The target was the adenosylcobinamide kinase of Veillonellaceae.

Target sequence: MEKRLILVTGGARSGKSDFAERLLALCDGTKGYIATAVNDDAEMGRRIKRHQERRPQSWRTFEVPQRLAERLPQILTAVDAALIDCLTVYLSNWLFFHRSLPEDMAAERALAEVDSLLAAAAASGKTVIFVTNEVGGGIVPMEKLSRFYRDLSGLMNQRVAAAADAVYLSVAGITLEIKSRQVLLPEAER

Starting minibinder sequence: MRKLTDSELDRIKENGMILPLSADPNDPDANFALNFPDKDGEFHSQIIHGKQALEDLLKELESR

In silico complex, binder last:
């Protein structure tokens, strides 16, 4: 596989999740679907399970709302390619779990978690597809926390894109690979 | 979004976190991450689909 780390990003209703799943389906071998938005409530579990029934039955599903960098190496021994849907929700879980930390420490440790996740994925030599959303600020409860999360989510996306072999942007049901078209500006004299 | 129990609504009001998942949180179709503790101190992670669903939840929480 030429492209091992892949980022798929876009807004709500952009088609990014459908594209990411179709991309995974084209990979060889056993596929893993890693869901990050889960709970242990039986009613929620039934809804998640019904949603999952729309995917090919041969895919292995893993519910990993926490400790994804720690768990990913083991998951990747069981599958030949994986889709993580999605890192934006995972970051919200992470911030909630670590909500007692000051913001500067939370940002540093969240980005260290992202770096560890990327390293684990790269070390596997297998295809790993990351899905992220574009997050905006706005008027929501806890406005300061929402701005912090938006900024941190942007930094996370940059880390993932930098490590990825390909970056797909979905807009209005159209998906383009954009990293191959990246503009690299010459270094400015300091 | 599933129906939330009274116990869950109390936990969301006391210790919940709601964060935007969309570029424009005022879009009627915007999504939001909802996190709150379960009874054992772990957590629930749920997606609120749509601005109306968020407004309905906030109204319910305010009444408690």
């Amino acid at each position: 596989m030429e492209k091992r780390l892949i980022l798929v990003t876009g807004g709500a209703r952009s088609g990014k999740s459908d594209f990411a799943e179709r991309l995974l389906a084209l990979c060889d071998g056993t596929k893993g679907y890693i869901a990050t938005a889960v709970n242990d409530d039986a009613e929620m579990g039934r809804r998640i399970k019904r949603h999952q029934e729309r995917r090919p039955q041969s895919w292995r599903t893993f519910e990993v709302p926490q400790r994804l960098a720690e768990r990913l190496p083991q998951i990747l021994t069981a599958v030949d390619a994986a889709l993580i849907d999605c890192l934006t929700v995972y970051l919200s879980n992470w911030l909630f779990f670590h909500r007692s930390l000051p913001e500067d420490m939370a940002a540093e440790r969240a980005l260290a978690e992202v770096d560890s996740l990327l390293a684990a994925a790269a070390a596997s030599g297998k295809t790993v597809i990351f899905v992220t959303n574009e997050v905006g600020g706005g008027i929501v409860p806890m406005e300061k926390l929402s701005r912090f999360y938006r900024d941190l989510s942007g930094l996370m996306n940059q880390r993932v894109a930098a490590a990825a072999d390909a970056v797909y942007l979905s807009v209005a049901g159209i998906t383009l690979e954009i990293k191959s078209r990246q503009v690299l500006l010459p270094e400015a004299e300091r | 979004m599933r129906k939330l129990t009274d116990s869950e609504l109390d936990r969301i009001k006391e210790n919940g976190m709601i964060l935007p998942l969309s570029a424009d949180p005022n879009d009627p179709d915007a999504n939001f991450a909802l996190n709150f503790p379960d009874k054992d101190g772990e957590f629930h992670s749920q997606i609120i689909h749509g601005k109306q669903a968020l407004e309905d939840l906030l109204k319910e929480l305010e009444s408690r």

Nothing was tested at the bench, and all structures and effects on binding are computational predictions.

The first step was Ile18→Arg, at a site in the binder's first strand that had no steady contact with the target. The likely result was a large loss of predicted affinity, and the change was dropped. The variant could not be placed reliably on the target. Lost contacts cannot explain this, but the isoleucine may have supported the binder's own fold in a way a long, charged side chain could not.

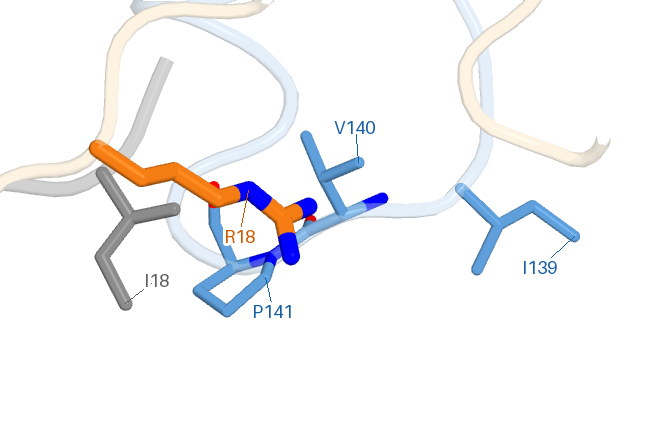
Ile18→Arg overlaid on the earlier pose near target Ile139, Val140 and Pro141, with the old side chain gray, the new one orange and target residues blue. Here and below, any dashes link polar atoms that lie close in one sampled model; some don't hold up in repeat predictions, and the text doesn't count them.

The next step was Pro25→Val + His49→Arg. The loop proline had rested against target Gly137, while the histidine, in the third strand, had no lasting partner on the target. In prediction the mutant looked like an improvement, and it became the best design so far. Val25 lay across target Gly137, Gly138 and Val140, whereas Arg49 made no steady contact yet. Wider coverage of this glycine-rich loop may have helped, although neither change was tested alone.

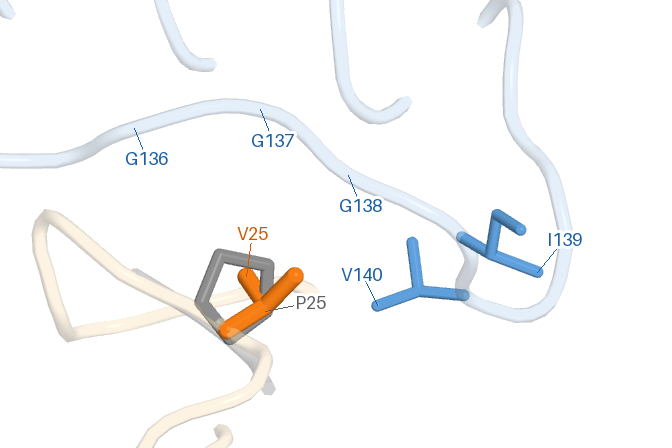
Pro25→Val beside the target loop from Gly136 to Val140.

Asn35→Val + Pro37→Lys + Leu54→Phe followed. In the binder's second strand, Asn35 had hydrogen-bonded to target Asn93, and both it and Pro37 had touched target Phe96; Leu54, in the second helix, had no steady target contact. Predicted affinity rose above that of the best design so far, and all three changes were carried forward. Val35 met target Ser92 and Phe96, Lys37 lay along Phe96 and Phe97, and Phe54 reached Val140 and Pro141. Added nonpolar contact plausibly explained the gain, but no one change could be credited.

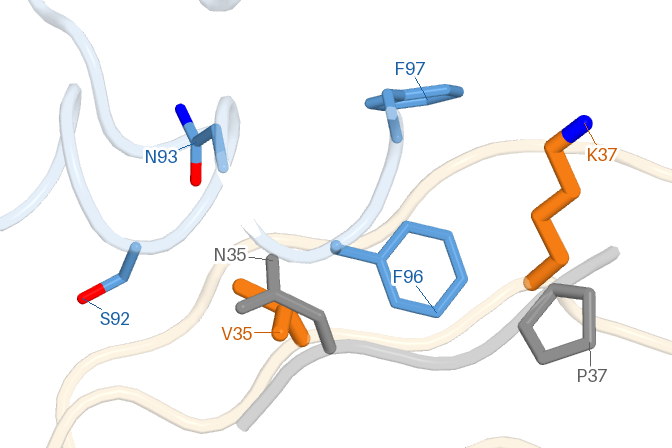
Asn35→Val + Pro37→Lys with target Ser92, Asn93, Phe96 and Phe97.

In Met17→Ile + Asn31→Met, the first-strand methionine had lain against target Phe96, and the second-strand asparagine had only grazed target Ala12. The computed verdict was a probable large loss of affinity, so neither was kept. No dependable pose emerged. A shorter, branched isoleucine may have fitted Phe96 less well than flexible methionine, though the change at position 31 could also have been responsible.

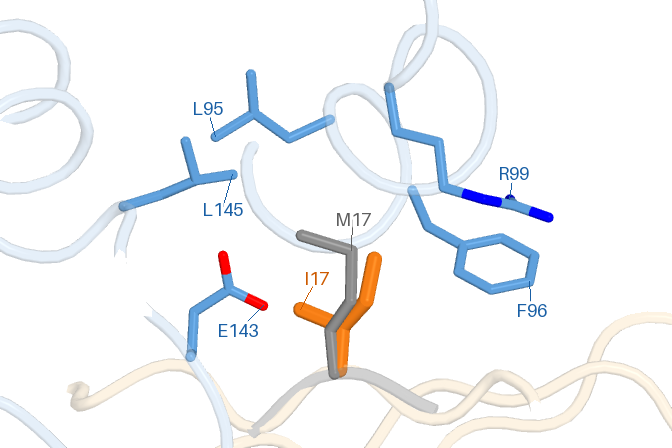
Met17→Ile overlaid on the earlier pose near target Leu95, Phe96, Arg99 and Leu145.

Gln46→Met altered a third-strand residue that had hydrogen-bonded to the backbone of target Asn39 and touched target Asp40. This mutant appeared to be an advance in modelled affinity and became the best design so far. Met46 gave up the hydrogen bond but stayed against Asp40. The bond was evidently dispensable, and a similarly slender but less polar side chain may have been cheaper to shield from water.

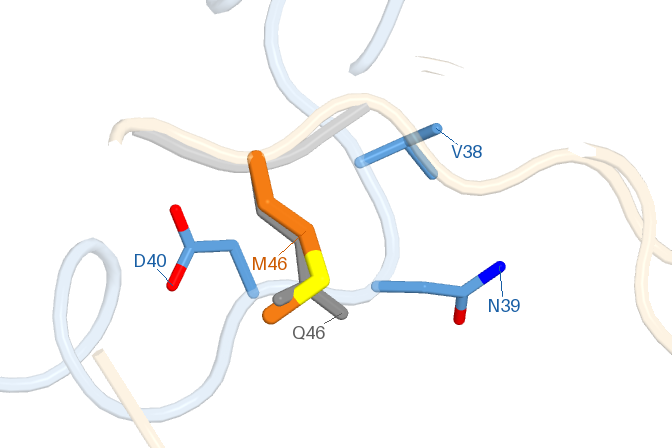
Gln46→Met with target Val38, Asn39 and Asp40.

The neighbouring change was Ser45→Val. The serine had touched target Ala37, paired backbone to backbone with Val38 and hydrogen-bonded to Asn93. Predicted affinity fell far below that of the best design so far, and serine was retained. The model found no trustworthy arrangement for the complex. Valine lacks the hydroxyl and adds bulk, which probably suited neither Asn93 nor the close approach of the two backbones.

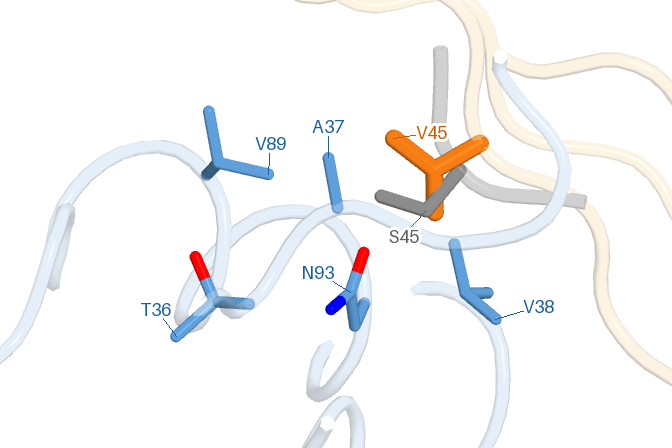
Ser45→Val overlaid on the earlier pose near target Ala37, Val38, Val89 and Asn93.

Met46→Tyr returned to the residue lying against target Asp40. The prediction pointed to a large loss of affinity, and methionine stayed. Tyr46 touched both Asn39 and Asp40 of the target, but binder Val35, Phe43 and Ser45 lost their contacts with target Ser92, Val38 and Ala37, respectively. Despite some new contacts elsewhere, the rigid ring seemed to unseat its neighbours where slimmer glutamine and methionine had fitted.

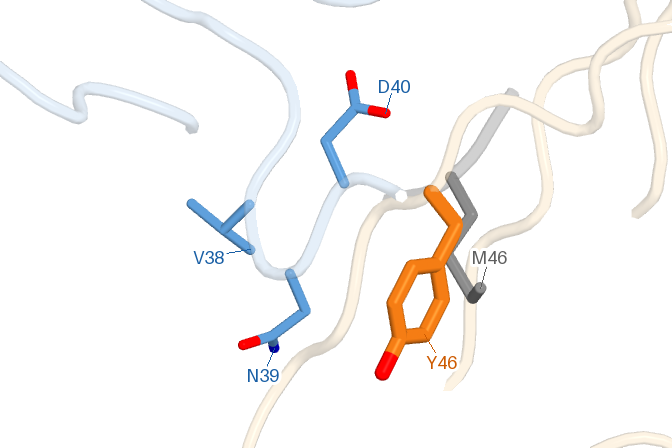
Met46→Tyr with target Val38, Asn39 and Asp40.

Pro20→Leu replaced a first-strand proline that had nestled against target Val135 and Tyr149. As modelled, the mutant looked like a long step backward and was set aside. Its position on the target was uncertain. Since leucine is also nonpolar, the site probably depended on proline's compact shape or its restraint of the backbone.

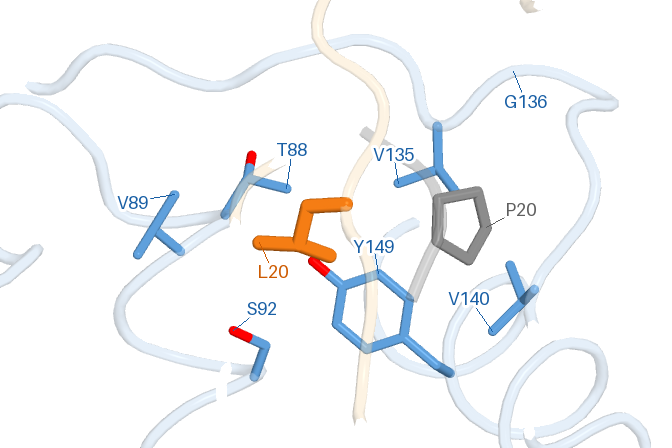
Pro20→Leu among target residues including Val135, Val140 and Tyr149.

Ser22→Tyr concerned a loop residue whose backbone had hydrogen-bonded to that of target Gly136. Computed affinity declined from the best design so far, which was retained. Tyr22 preserved the backbone bond and added no contact. The contacts did not explain the decline, although a large ring may have been awkward in this loop.

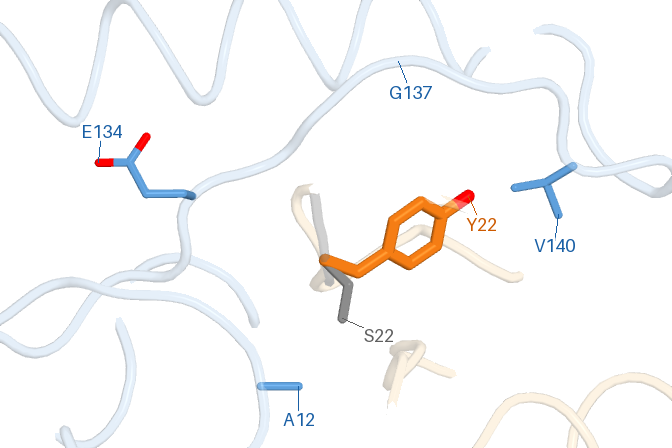
Ser22→Tyr near target Ala12, Glu134, Gly137 and Val140.

The next step was Val35→Asn + Arg49→Lys. Val35 had touched target Ser92 and Phe96, and Arg49 had by now formed a salt bridge with target Glu43 while lying against the like-charged target Arg46. The prediction suggested no real difference in affinity, and the best design so far stood. Asn35 hydrogen-bonded to Ser92 and Asn93 and still touched Phe96, while Lys49 kept the salt bridge. Polar bonds apparently could replace nonpolar contact at position 35, and either cation could serve at 49, unless opposing effects cancelled.

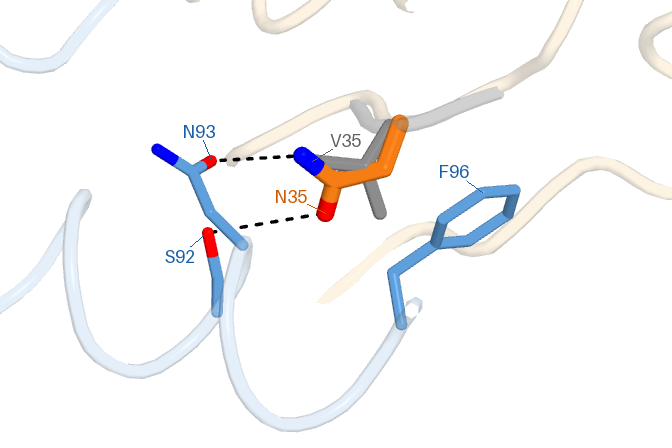
Val35→Asn with target Ser92, Asn93 and Phe96.

In Asn15→Val + Leu19→Glu, the first-helix asparagine had merely brushed target Phe96, while the first-strand leucine had sat among target Ser92, Leu145 and Tyr149. The mutant looked much weaker in prediction and was not kept. Val15 remained marginal, Glu19 held only Tyr149, and the backbone bond between binder Ser22 and target Gly136 disappeared. A carboxylate in this largely nonpolar site was the likelier cause, though it was not isolated.

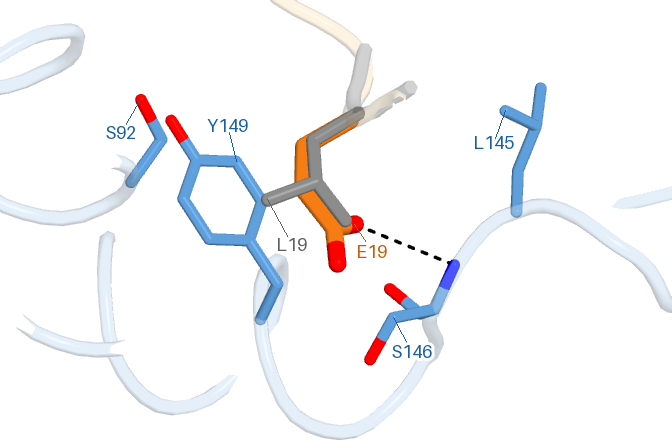
Leu19→Glu with target Ser92, Leu145, Ser146 and Tyr149.

Pro20→Ser + Asp29→Met + Phe36→Leu came next. Pro20 had contacted target Val135 and Tyr149, the loop residue Asp29 had formed a salt bridge with target Arg13, and Phe36, in the second strand, had scarcely reached target Phe96. Modelled affinity dropped steeply from the best design so far, and the changes were discarded. No reliable complex was obtained. Losing the proline ring, removing the charge opposite Arg13 or disturbing the binder's own core could each have contributed.

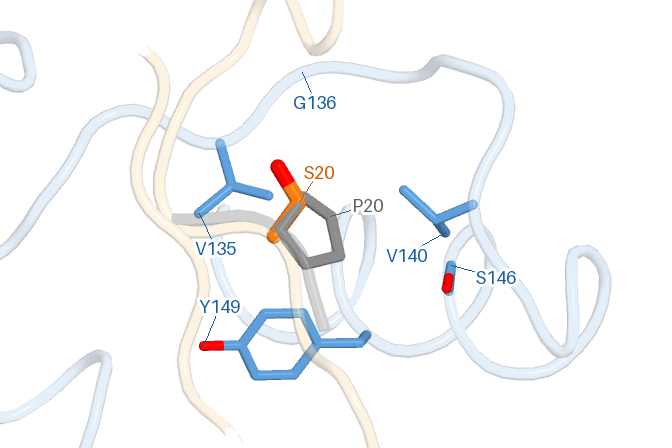
Pro20→Ser overlaid on the earlier pose near target Val135, Gly136 and Tyr149.

Phe36→Trp + Phe43→Trp enlarged two aromatic residues. Phe36 had been peripheral to target Phe96, but Phe43, in the third strand, had been surrounded by target Val38, Pro65, Asn93, Phe96 and Phe97, with a backbone hydrogen bond to Asn39. A large loss of affinity was the predicted result, and both phenylalanines stayed. The binder found no well-defined placement. Tryptophan may have overfilled the pocket around position 43, although crowding at 36 could not be excluded.

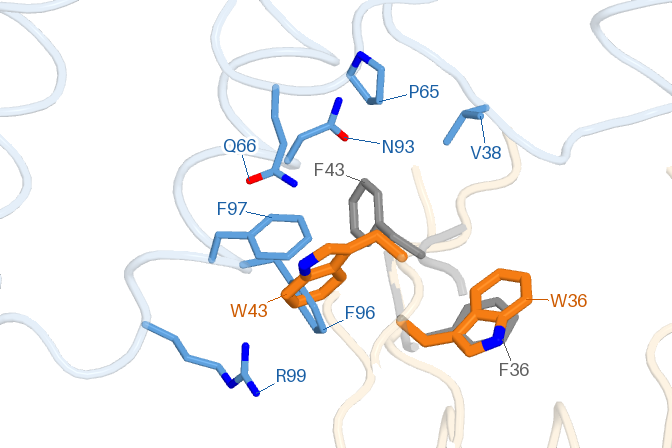
Phe43→Trp + Phe36→Trp overlaid on the earlier pose near target Val38, Pro65, Asn93, Phe96 and Phe97.

The following step was Leu21→Lys + His44→Asp. The loop leucine had contacted target Thr88 and Val89 and hydrogen-bonded through the backbone to Asn133, and the third-strand histidine had leaned on target Asn39. The mutant appeared to be a major setback for predicted affinity and was rejected. The binder adopted a different pose, in which Lys21 formed a salt bridge with target Asp40 and Asp44 had no steady partner. Lysine was probably ill suited to the leucine's uncharged site, though the aspartate may have shared the blame.

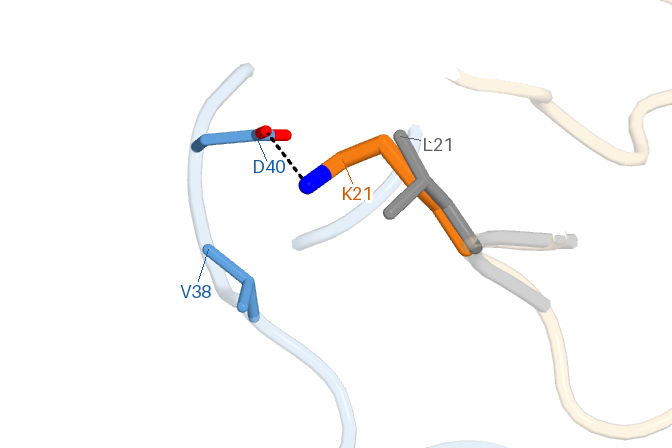
Leu21→Lys near target Val38 and Asp40, with the old binder overlaid on the new pose.

Met17→Glu changed a residue that by this stage touched target Leu95, Phe96, Arg99 and Leu145. Expected affinity was far below that of the best design so far, so methionine was kept. The variant could not be positioned with confidence. Although Arg99 offered an opposite charge, the patch was mostly hydrophobic. Taken with the earlier isoleucine variant, this suggested a preference for a long, flexible, nonpolar side chain.

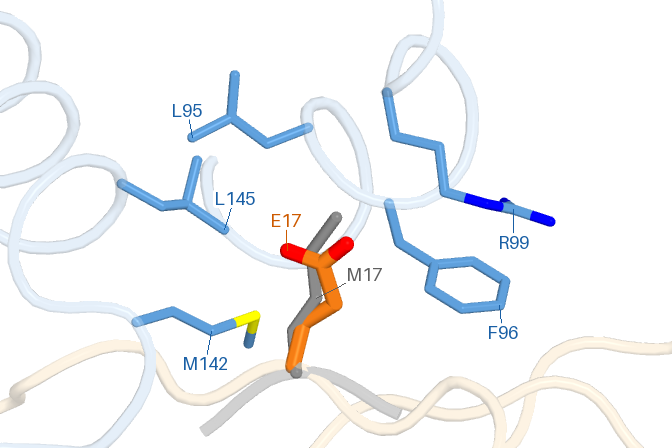
Met17→Glu overlaid on the earlier pose near target Leu95, Phe96, Arg99 and Leu145.

In Phe43→Trp + Ser45→Tyr, the phenylalanine had filled the pocket between target Val38, Pro65 and Phe96, and the serine had bonded to target Val38 and Asn93. The model indicated a probable large loss of affinity, and neither change was adopted. In an altered pose, Trp43 lay against target Arg99, while Tyr45 hydrogen-bonded to Asp40 and touched Phe96. The original site seemingly lacked room for the larger rings, in keeping with the earlier enlargements at both positions.

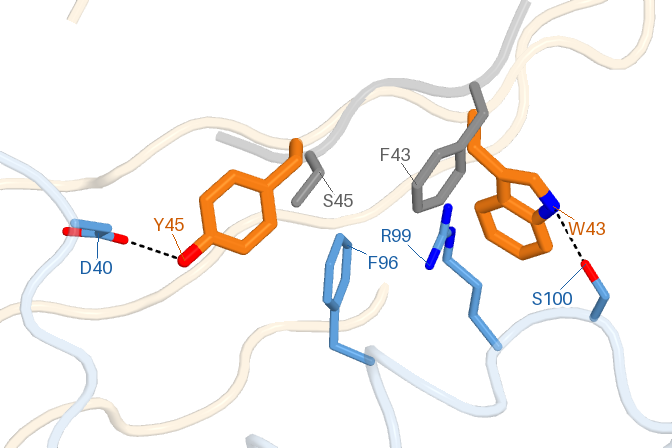
Phe43→Trp + Ser45→Tyr near target Asp40, Phe96 and Arg99, with the old binder overlaid on the new pose.

Val25→Pro + Lys37→Ile replaced a valine that now touched only target Gly138 and a lysine lying along target Phe96 and Phe97. In predicted affinity the mutant looked essentially unchanged, and the best design so far remained. Pro25 contacted Gly137 and Gly138, while Ile37 kept only Phe96. Both positions seemed tolerant, which cautioned against attributing the earlier gains to Val25 or Lys37 alone.

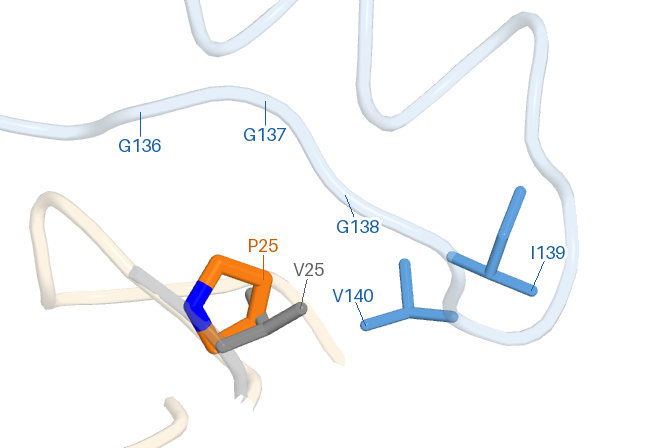
Val25→Pro beside the target loop from Gly136 to Val140.

The best design overall carried Pro25→Val + Asn35→Val + Pro37→Lys + Gln46→Met + His49→Arg + Leu54→Phe. It was predicted to bind far better than the starting design, with a confidently modelled interface.

Final sequence: MRKLTDSELDRIKENGMILPLSADVNDPDANFALVFKDKDGEFHSMIIRGKQAFEDLLKELESR

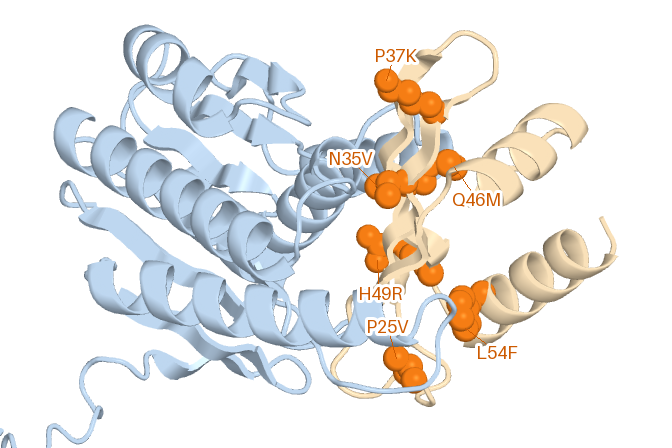
The final complex, with the target pale blue, the binder pale orange and the side chains that differ from the start as orange spheres.

For this target, the predictions favored closely fitted nonpolar side chains in and just after the binder's first strand: Met17 against target Leu95, Phe96 and Leu145, Leu19 against Leu145 and Tyr149, Pro20 against Val135 and Tyr149, and Leu21 against Thr88 and Val89. Backbone bonds from binder residues 21 to 23 held the target's Asn133 to Gly136 segment, where a small residue was preferred at position 22. In the third strand, they favored Phe43 in the pocket by target Pro65 and Phe96, a small hydroxyl-bearing residue at 45 beside target Asn93, and slender methionine at 46 against target Asp40.

The favored design also placed Phe54 on target Val140 and Pro141, an acid at 29 opposite target Arg13 and a cation at 49 opposite target Glu43, although none of these was tested alone. Positions 25, 35 and 37 allowed some latitude. The predictions argued against charges at positions 17, 18, 19 and 21, against replacing Pro20, and against extra bulk at 22, 43, 45 and 46, with the evidence firmest at 17, 18, 20, 22, 45 and 46, where single changes were examined.